What makes a better minibinder against bacterioferritin

The target is bacterioferritin from Pseudomonadota.

Target sequence: MKGDEKVIEYLNKALTNELTAINQYWLHYRVLDNWGVFKLAAYERKESIEEMEHADWLADRILFLDGLPNFQALHKLKVGESVKEVLEADLALEMEAIPLLREAAEYCQQVKDFTSGQLFEKILRNEEEHVDFLEKQFDMIVRMGEQNYIQLQSAAAGEDGNEGGAWGLGGGDGNGN

Starting minibinder: SDSLIEERISDMKYVIEEVKQNGSIKEMRSFLNQLFMFFYRLKKESDDPEAADKVEDLIDELIDLFVKLEKKQ

Folding the sequences together gives this model.
């Protein structure tokens, strides 16, 4: 089906944002996992996979509209050097994507491409949910400090051994069963 | 599982070796994006964790190479 040329341009711009997010969140997953921040690392991996889902939807829609999906374009990747910087880089990426998705959805309504517009709105809702998560993490860092936040995001491993006893603040003597 | 999936994984391994020896950074980025999309489809459509794990290993292998090449010092 021949689509509106500007709709296809918006779909490809959104695809570039999604490909950038896939790569950045996967890199952050690898970095956090290497640091032992396993809970937040698992979150980054899950978010990277969710962005892959968005990229797949965008690519399929572009193809349906007789467009060509662009898998070669990326924005600059930002890799944080601390847990807080990881979250800051992720928030910046989400905040850059949101205005494009809003503009694209509005344009789709003007040209009556409601199906593409609905796709942009679905992606937009997921990105707003990610922003909400990140803002909550910053609030937690303010309230408990970054060191305590990192310990919270690493705590998933504390069922046996001595790690639960020393750091659990009375969580038991390394027996978390 | 599906012989077509295994054939595609084998083709991707071959491409990774060519990229390692002769690829540009731009070609590596394009291929890495293709690996991510294939990984996603394996996780959602085939429910073949062994195949998805093989592709994840290829992703991480190419990422490690990519990080080394961007260090130009």
């Amino acid at each position: 089906m021949k689509g509106d040329e500007k709709v296809i341009e918006y779909l490809n711009k959104a695809l570039t944002n999604e490909l950038t997010a896939i790569n950045q969140y996967w890199l952050h997953y690898r970095v956090l996992d290497n640091w032992g921040v396993f809970k937040l690392a698992a979150y980054e991996r899950k978010e990277s996979i969710e962005e892959m889902e968005h990229a797949d939807w965008l690519a399929d829609r572009i193809l349906f509209l007789d467009g060509l999906p662009n898998f070669q374009a990326l924005h600059k990747l930002k890799v944080g050097e601390s847990v807080k910087e990881v979250l800051e880089a992720d928030l910046a990426l989400e905040m850059e994507a949101i205005p494009l998705l809003r503009e694209a959805a509005e344009y789709c309504q003007q040209v009556k491409d409601f199906t593409s517009g609905q796709l942009f709105e679905k992606i937009l809702r997921n990105e707003e949910e990610h922003v909400d998560f990140l803002e909550k993490q910053f609030d937690m860092i303010v309230r408990m400090g970054e060191q305590n936040y990192i310990q919270l995001q690493s705590a998933a491993a504390g069922e046996d051994g001595n790690e639960g006893g020393a750091w659990g603040l009375g969580g038991g003597d390394g027996n978390g069963n | 599982s599906d012989s077509l999936i295994e054939e595609r994984i084998s083709d991707m391994k071959y491409v990774i070796e060519e990229v390692k020896q002769n690829g540009s950074i731009k070609e590596m980025r394009s291929f890495l994006n293709q690996l991510f999309m294939f990984f996603y489809r394996l996780k959602k459509e085939s429910d073949d964790p062994e195949a998805a794990d093989k592709v994840e290993d290829l992703i991480d292998e190419l990422i490690d190479l990519f990080v080394k090449l961007e260090k130009k010092q």

All structures and binding effects here are computed rather than measured, and they may be mistaken.

Trial 1. Consider aspartate in place of the binder's Asn33 and isoleucine in place of Phe36, both in helix 2, which together are predicted to worsen binding greatly. Asn33 lies against target Leu19 and hydrogen-bonds to target Asn23 and the Phe71 backbone; aspartate, lacking the amide donor, keeps only the bond to Asn23. Phe36 fits among target Ile22, Asn23, Trp26 and Met52, whereas isoleucine reaches only Ile22 and Met52. A charge near nonpolar groups, the missing ring, or both could be responsible. The starting design remains the baseline, the best design so far.

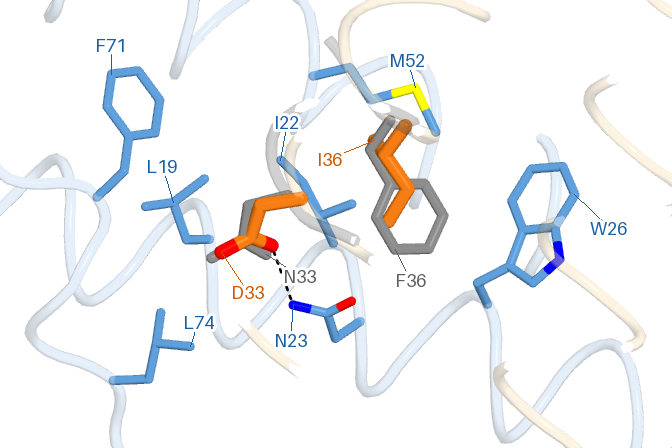
Aspartate in place of Asn33 and isoleucine in place of Phe36 near target Asn23, Trp26 and Phe71, with old side chains gray, new ones orange and target residues blue. The close-ups each come from a single predicted structure, whose polar contacts are dashed; the discussion ignores those that don't recur across predictions.

Trial 2. Glutamate in place of Ser30, with tryptophan in place of Asn33, probably impairs binding. Ser30, also in helix 2, only grazes target Phe71 and Gln72, while glutamate hydrogen-bonds to Gln72. Tryptophan trades the hydrogen bonds of Asn33 for contact with target Leu19, Ala55 and Phe71, and binder Met37 loses touch with Ala55. The large ring may crowd the site, although the two mutations cannot be judged separately.

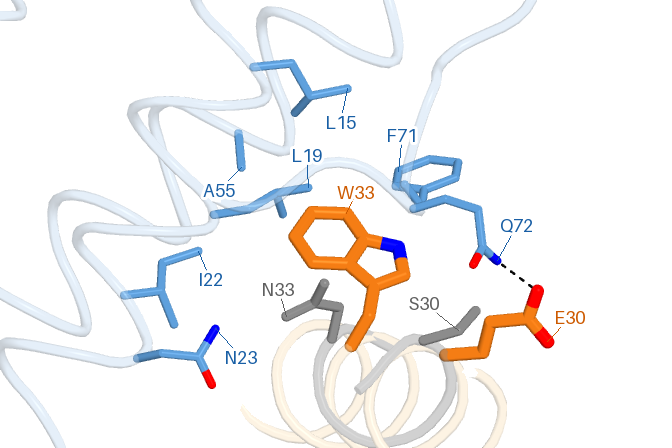
Tryptophan in place of Asn33 and glutamate in place of Ser30, with target Leu19, Ala55, Phe71 and Gln72.

Trial 3. Computed for alanine in place of Lys43 in helix 2 and phenylalanine in place of Ile59 in helix 3: much weaker binding to the target. Alanine removes a positive charge near target Arg45, but also exchanges contact with target Ile49 for Trp167. Phenylalanine still meets target Trp26, while binder Ile63 no longer does. Disturbed packing around Ile49 or Trp26 may outweigh any relief from charge repulsion.

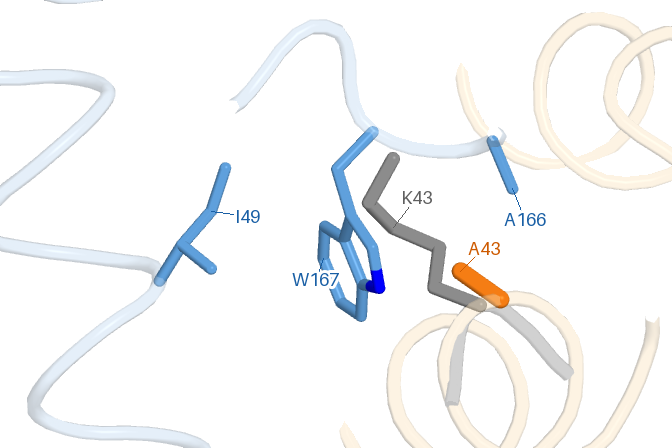
Alanine in place of Lys43, with target Ile49, Ala166 and Trp167.

Trial 4. Flagging phenylalanine in place of Asn33, with glutamate in place of the binder's Asp60 — probably a looser binder than the baseline. In helix 3, glutamate preserves the aspartate's hydrogen bond to target Trp26 and salt bridge with target Arg30. Phenylalanine, like tryptophan before it, rests against target Leu19, Ala55 and Phe71 without hydrogen bonding. The contacts cast suspicion on the rigid ring at position 33, but this pair alone cannot settle the matter.

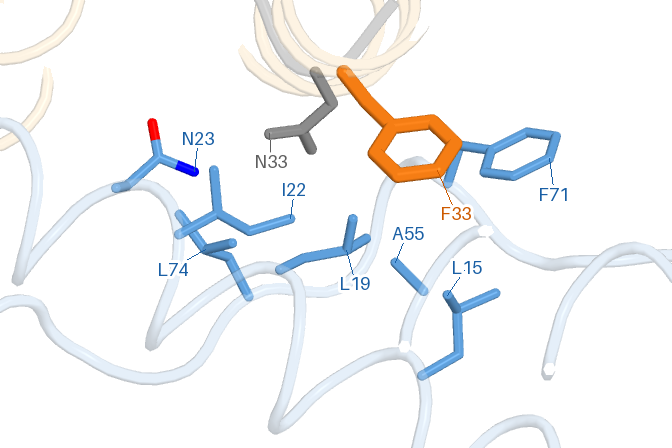
Phenylalanine in place of Asn33, with target Leu19, Asn23, Ala55 and Phe71.

Trial 5. Seemingly, with phenylalanine in place of Met37 and glutamate in place of the binder's Asp60, predicted affinity is lower than that of the baseline. Glutamate again keeps the same partners. In helix 2, Met37 touches target Ala55, Asp56 and Phe71, and phenylalanine gives up Ala55. A broad, stiff ring may fit this spot less well than a flexible chain.

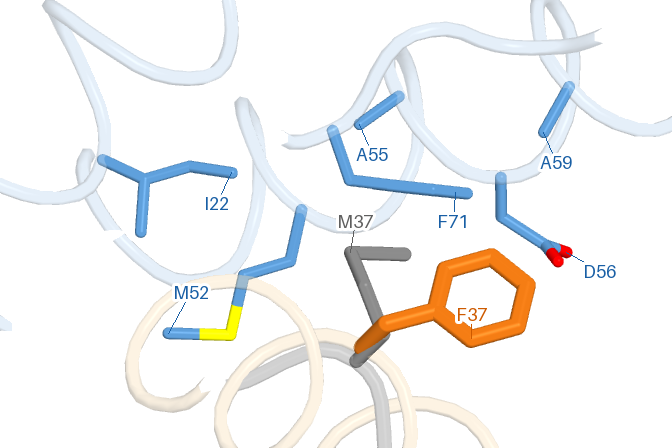
Phenylalanine in place of Met37, with target Ala55, Asp56 and Phe71.

Trial 6. Consider arginine in place of Asn33 and tyrosine in place of Ile59, which are expected to weaken binding sharply. Arginine lies along target Phe71 and Gln72, abandoning Leu19 and the original hydrogen bonds. Tyrosine stays on target Trp26 and adds a hydrogen bond to target Asn23. Some contacts appear elsewhere, but binder Phe36 loses target Trp26 and binder Phe39 loses target Ile49. The larger side chains may together unsettle the central packing.

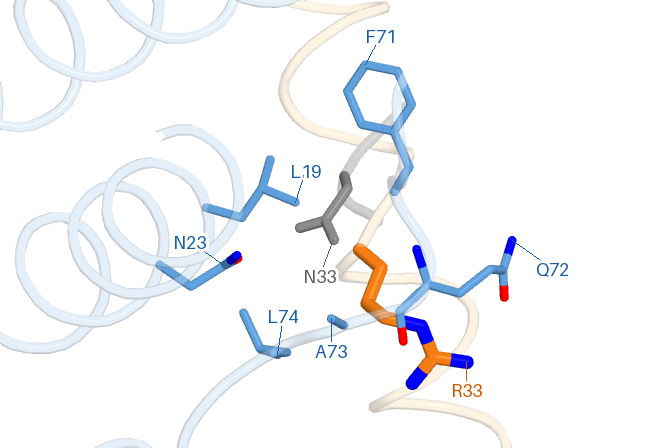
Arginine in place of Asn33, with target Leu19, Asn23, Phe71 and Gln72.

Trial 7. Isoleucine in place of Phe39 probably makes little difference to binding. This helix 2 phenylalanine covers target Trp26, Ile49 and Met52. Isoleucine instead meets target Trp167, which also gains contact with binder Lys43 and a hydrogen bond from binder Glu56. The new interactions may offset those lost, so the result need not mean that position 39 is unimportant. The mutation is not carried forward.

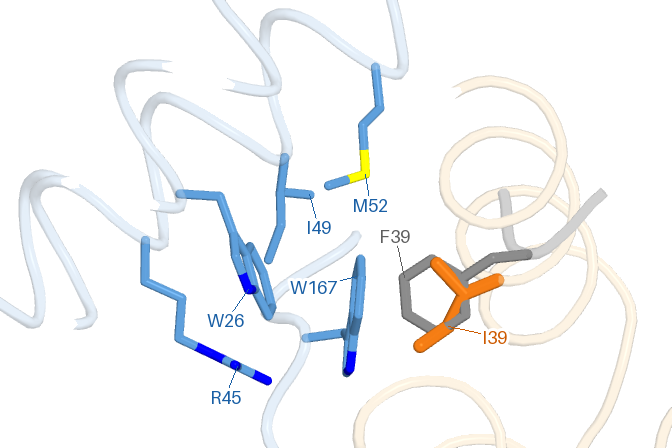
Isoleucine in place of Phe39, with target Trp26, Ile49, Met52 and Trp167.

Trial 8. Computed for leucine in place of Phe36 and methionine in place of Phe39: weaker binding to the target. Leucine keeps all the partners of Phe36, and methionine keeps target Trp26 and Met52 but misses Ile49. Among other shifts, binder Tyr40 loses its hydrogen bond to target Glu53. Both replacements are hydrophobic, so the loss suggests that shape and surface area matter here as well.

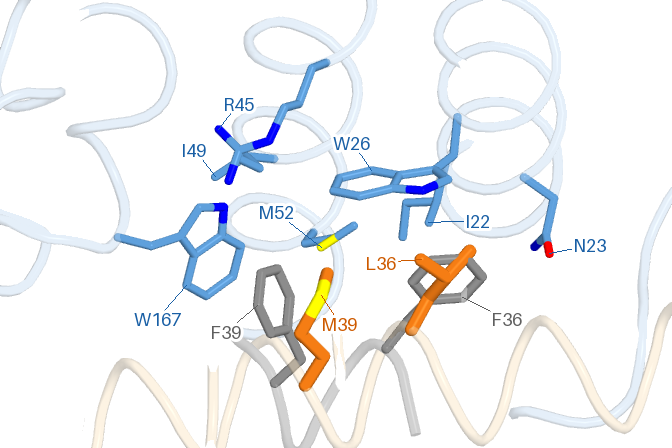
Leucine in place of Phe36 and methionine in place of Phe39, with target Ile22, Trp26, Ile49 and Met52.

Trial 9. Flagging glutamate in place of the binder's Asp60, on its own — probably indistinguishable from the baseline. The longer acid still hydrogen-bonds to target Trp26 and pairs with target Arg30, so the site appears to accept either length. This points to the phenylalanines at positions 33 and 37 as the likely causes of the losses in trials 4 and 5. The baseline keeps aspartate.

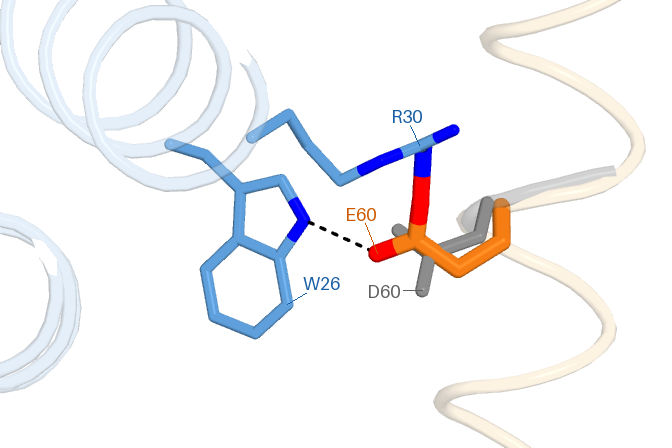
Glutamate in place of binder Asp60, with target Trp26 and Arg30.

Trial 10. Seemingly, glutamine in place of Phe36 leaves the modelled affinity far below that of the baseline. The variant cannot be placed reliably on the target, so its contacts are unknown. The original ring occupies a largely nonpolar site formed by target Ile22, Asn23, Trp26 and Met52, which a polar amide presumably fills poorly. Because this mutation comes alone, it identifies Phe36 as a likely anchor.

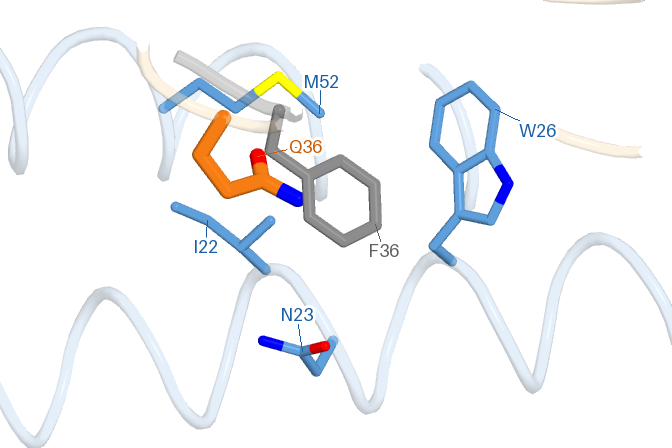
Glutamine in place of Phe36, laid onto the baseline's pose, with target Ile22, Asn23, Trp26 and Met52.

Trial 11. Consider methionine in place of Asn33, which is predicted to leave binding about where it is. Methionine retains contact with target Leu19 but has no hydrogen bonds to target Asn23 or Phe71. Those bonds therefore seem dispensable, and the earlier replacements here may suffer more from bulk or charge than from losing them. Asn33 stays in the baseline.

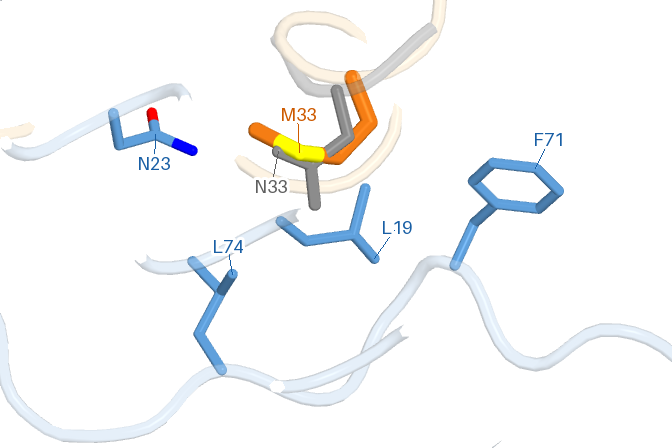
Methionine in place of Asn33, with target Leu19, Asn23 and Phe71.

Trial 12. Valine in place of Phe39, with lysine in place of Tyr40, probably impairs binding severely. No dependable arrangement of the complex emerges, so only the old contacts offer clues. Tyr40 extends from helix 2 across target Met52, Glu53 and Asp56, hydrogen-bonding to Glu53. Lysine might look suited to these acids, but removing two neighboring rings plausibly costs too much packing around Met52. The share of each mutation is unknown.

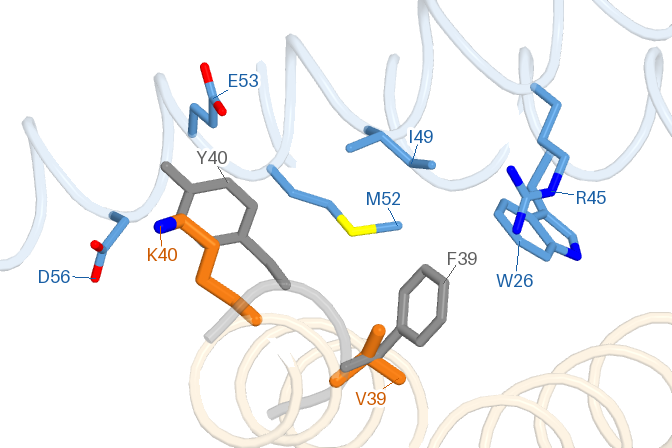
Lysine in place of Tyr40 and valine in place of Phe39, with target Trp26, Ile49, Met52, Glu53 and Asp56.

Trial 13. Computed for glutamine in place of Met37: essentially unaltered binding to the target. Glutamine keeps contact with target Phe71 and lets go of target Ala55 and Asp56. Unlike position 36, this position appears to tolerate a flexible polar chain, perhaps because glutamine is close to methionine in size. The baseline is still the starting design.

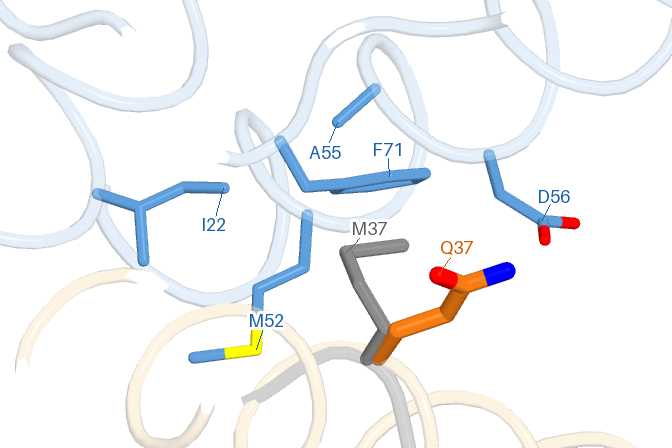
Glutamine in place of Met37, with target Ala55, Asp56 and Phe71.

Trial 14. Flagging leucine in place of Met37, with serine in place of the binder's Glu56 — probably a tighter binder than the baseline. Leucine keeps target Ala55 and Phe71 and exchanges the charged target Asp56 for Met52, plausibly a better match for a compact hydrophobic group. In helix 3, serine gives up the glutamate's salt bridge with target Arg45 and most of its contact with target Trp26. That bridge is apparently not essential, though neither mutation can be credited alone. Both enter the new baseline.

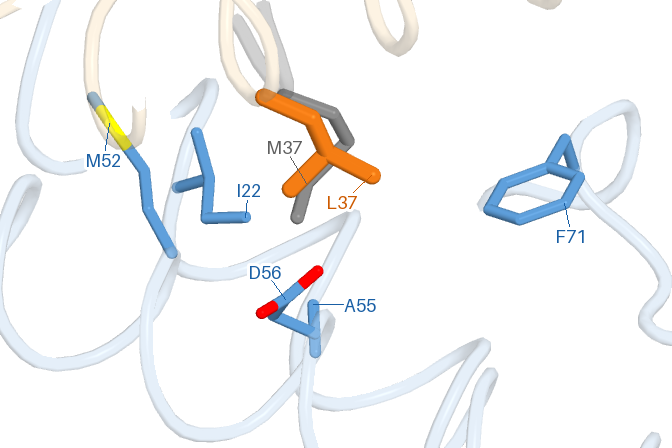
Leucine in place of Met37, with target Met52, Ala55, Asp56 and Phe71.

Trial 15. Seemingly, with valine in place of Phe31, predicted affinity is higher than that of the new baseline. Neither side chain at this helix 2 position touches the target consistently, so the contacts do not explain the gain. Valine is carried forward.

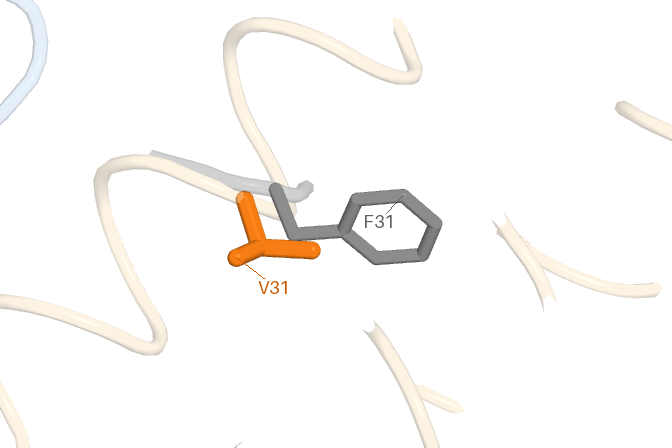
Valine in place of Phe31, with no target residue close enough to be drawn.

The best design overall has valine in place of Phe31, leucine in place of Met37 and serine in place of Glu56. It is predicted to bind better than the starting design, and its interface is modelled with confidence.

Final minibinder: SDSLIEERISDMKYVIEEVKQNGSIKEMRSVLNQLFLFFYRLKKESDDPEAADKVSDLIDELIDLFVKLEKKQ

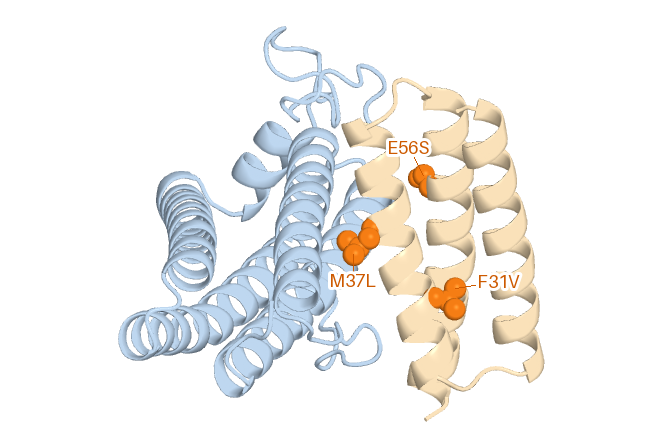
The whole final complex, with the target pale blue, the binder pale orange and the side chains that differ from the start as orange spheres.

The predictions favor a binder whose helix 2 presents a hydrophobic face to target Ile22, Trp26, Ile49 and Met52. Phenylalanine at binder position 36 is the clearest requirement, with Phe39 and Tyr40 extending the patch, although isoleucine alone is tolerated at 39. Position 33 suits a slender, uncharged side chain such as asparagine or methionine. Position 37 accepts methionine or glutamine and does best with leucine, tested only alongside serine at 56. Valine is favored at 31 for reasons the interface does not reveal.

Around this core, the favored design keeps Ile59 against target Trp26, Arg41 paired with target Asp56 and Asp60, and acids at binder positions 60 and 64 paired with target Arg30. Either acid serves at 60, and no trial tests removing these salt bridges. The predictions argue against replacing Phe36, especially with a polar residue, against aromatic rings at 33 or 37, and against removing the rings at 39 and 40 together. Charge at 33 and aromatic residues at 59 also look best avoided, though that evidence comes only from paired mutations.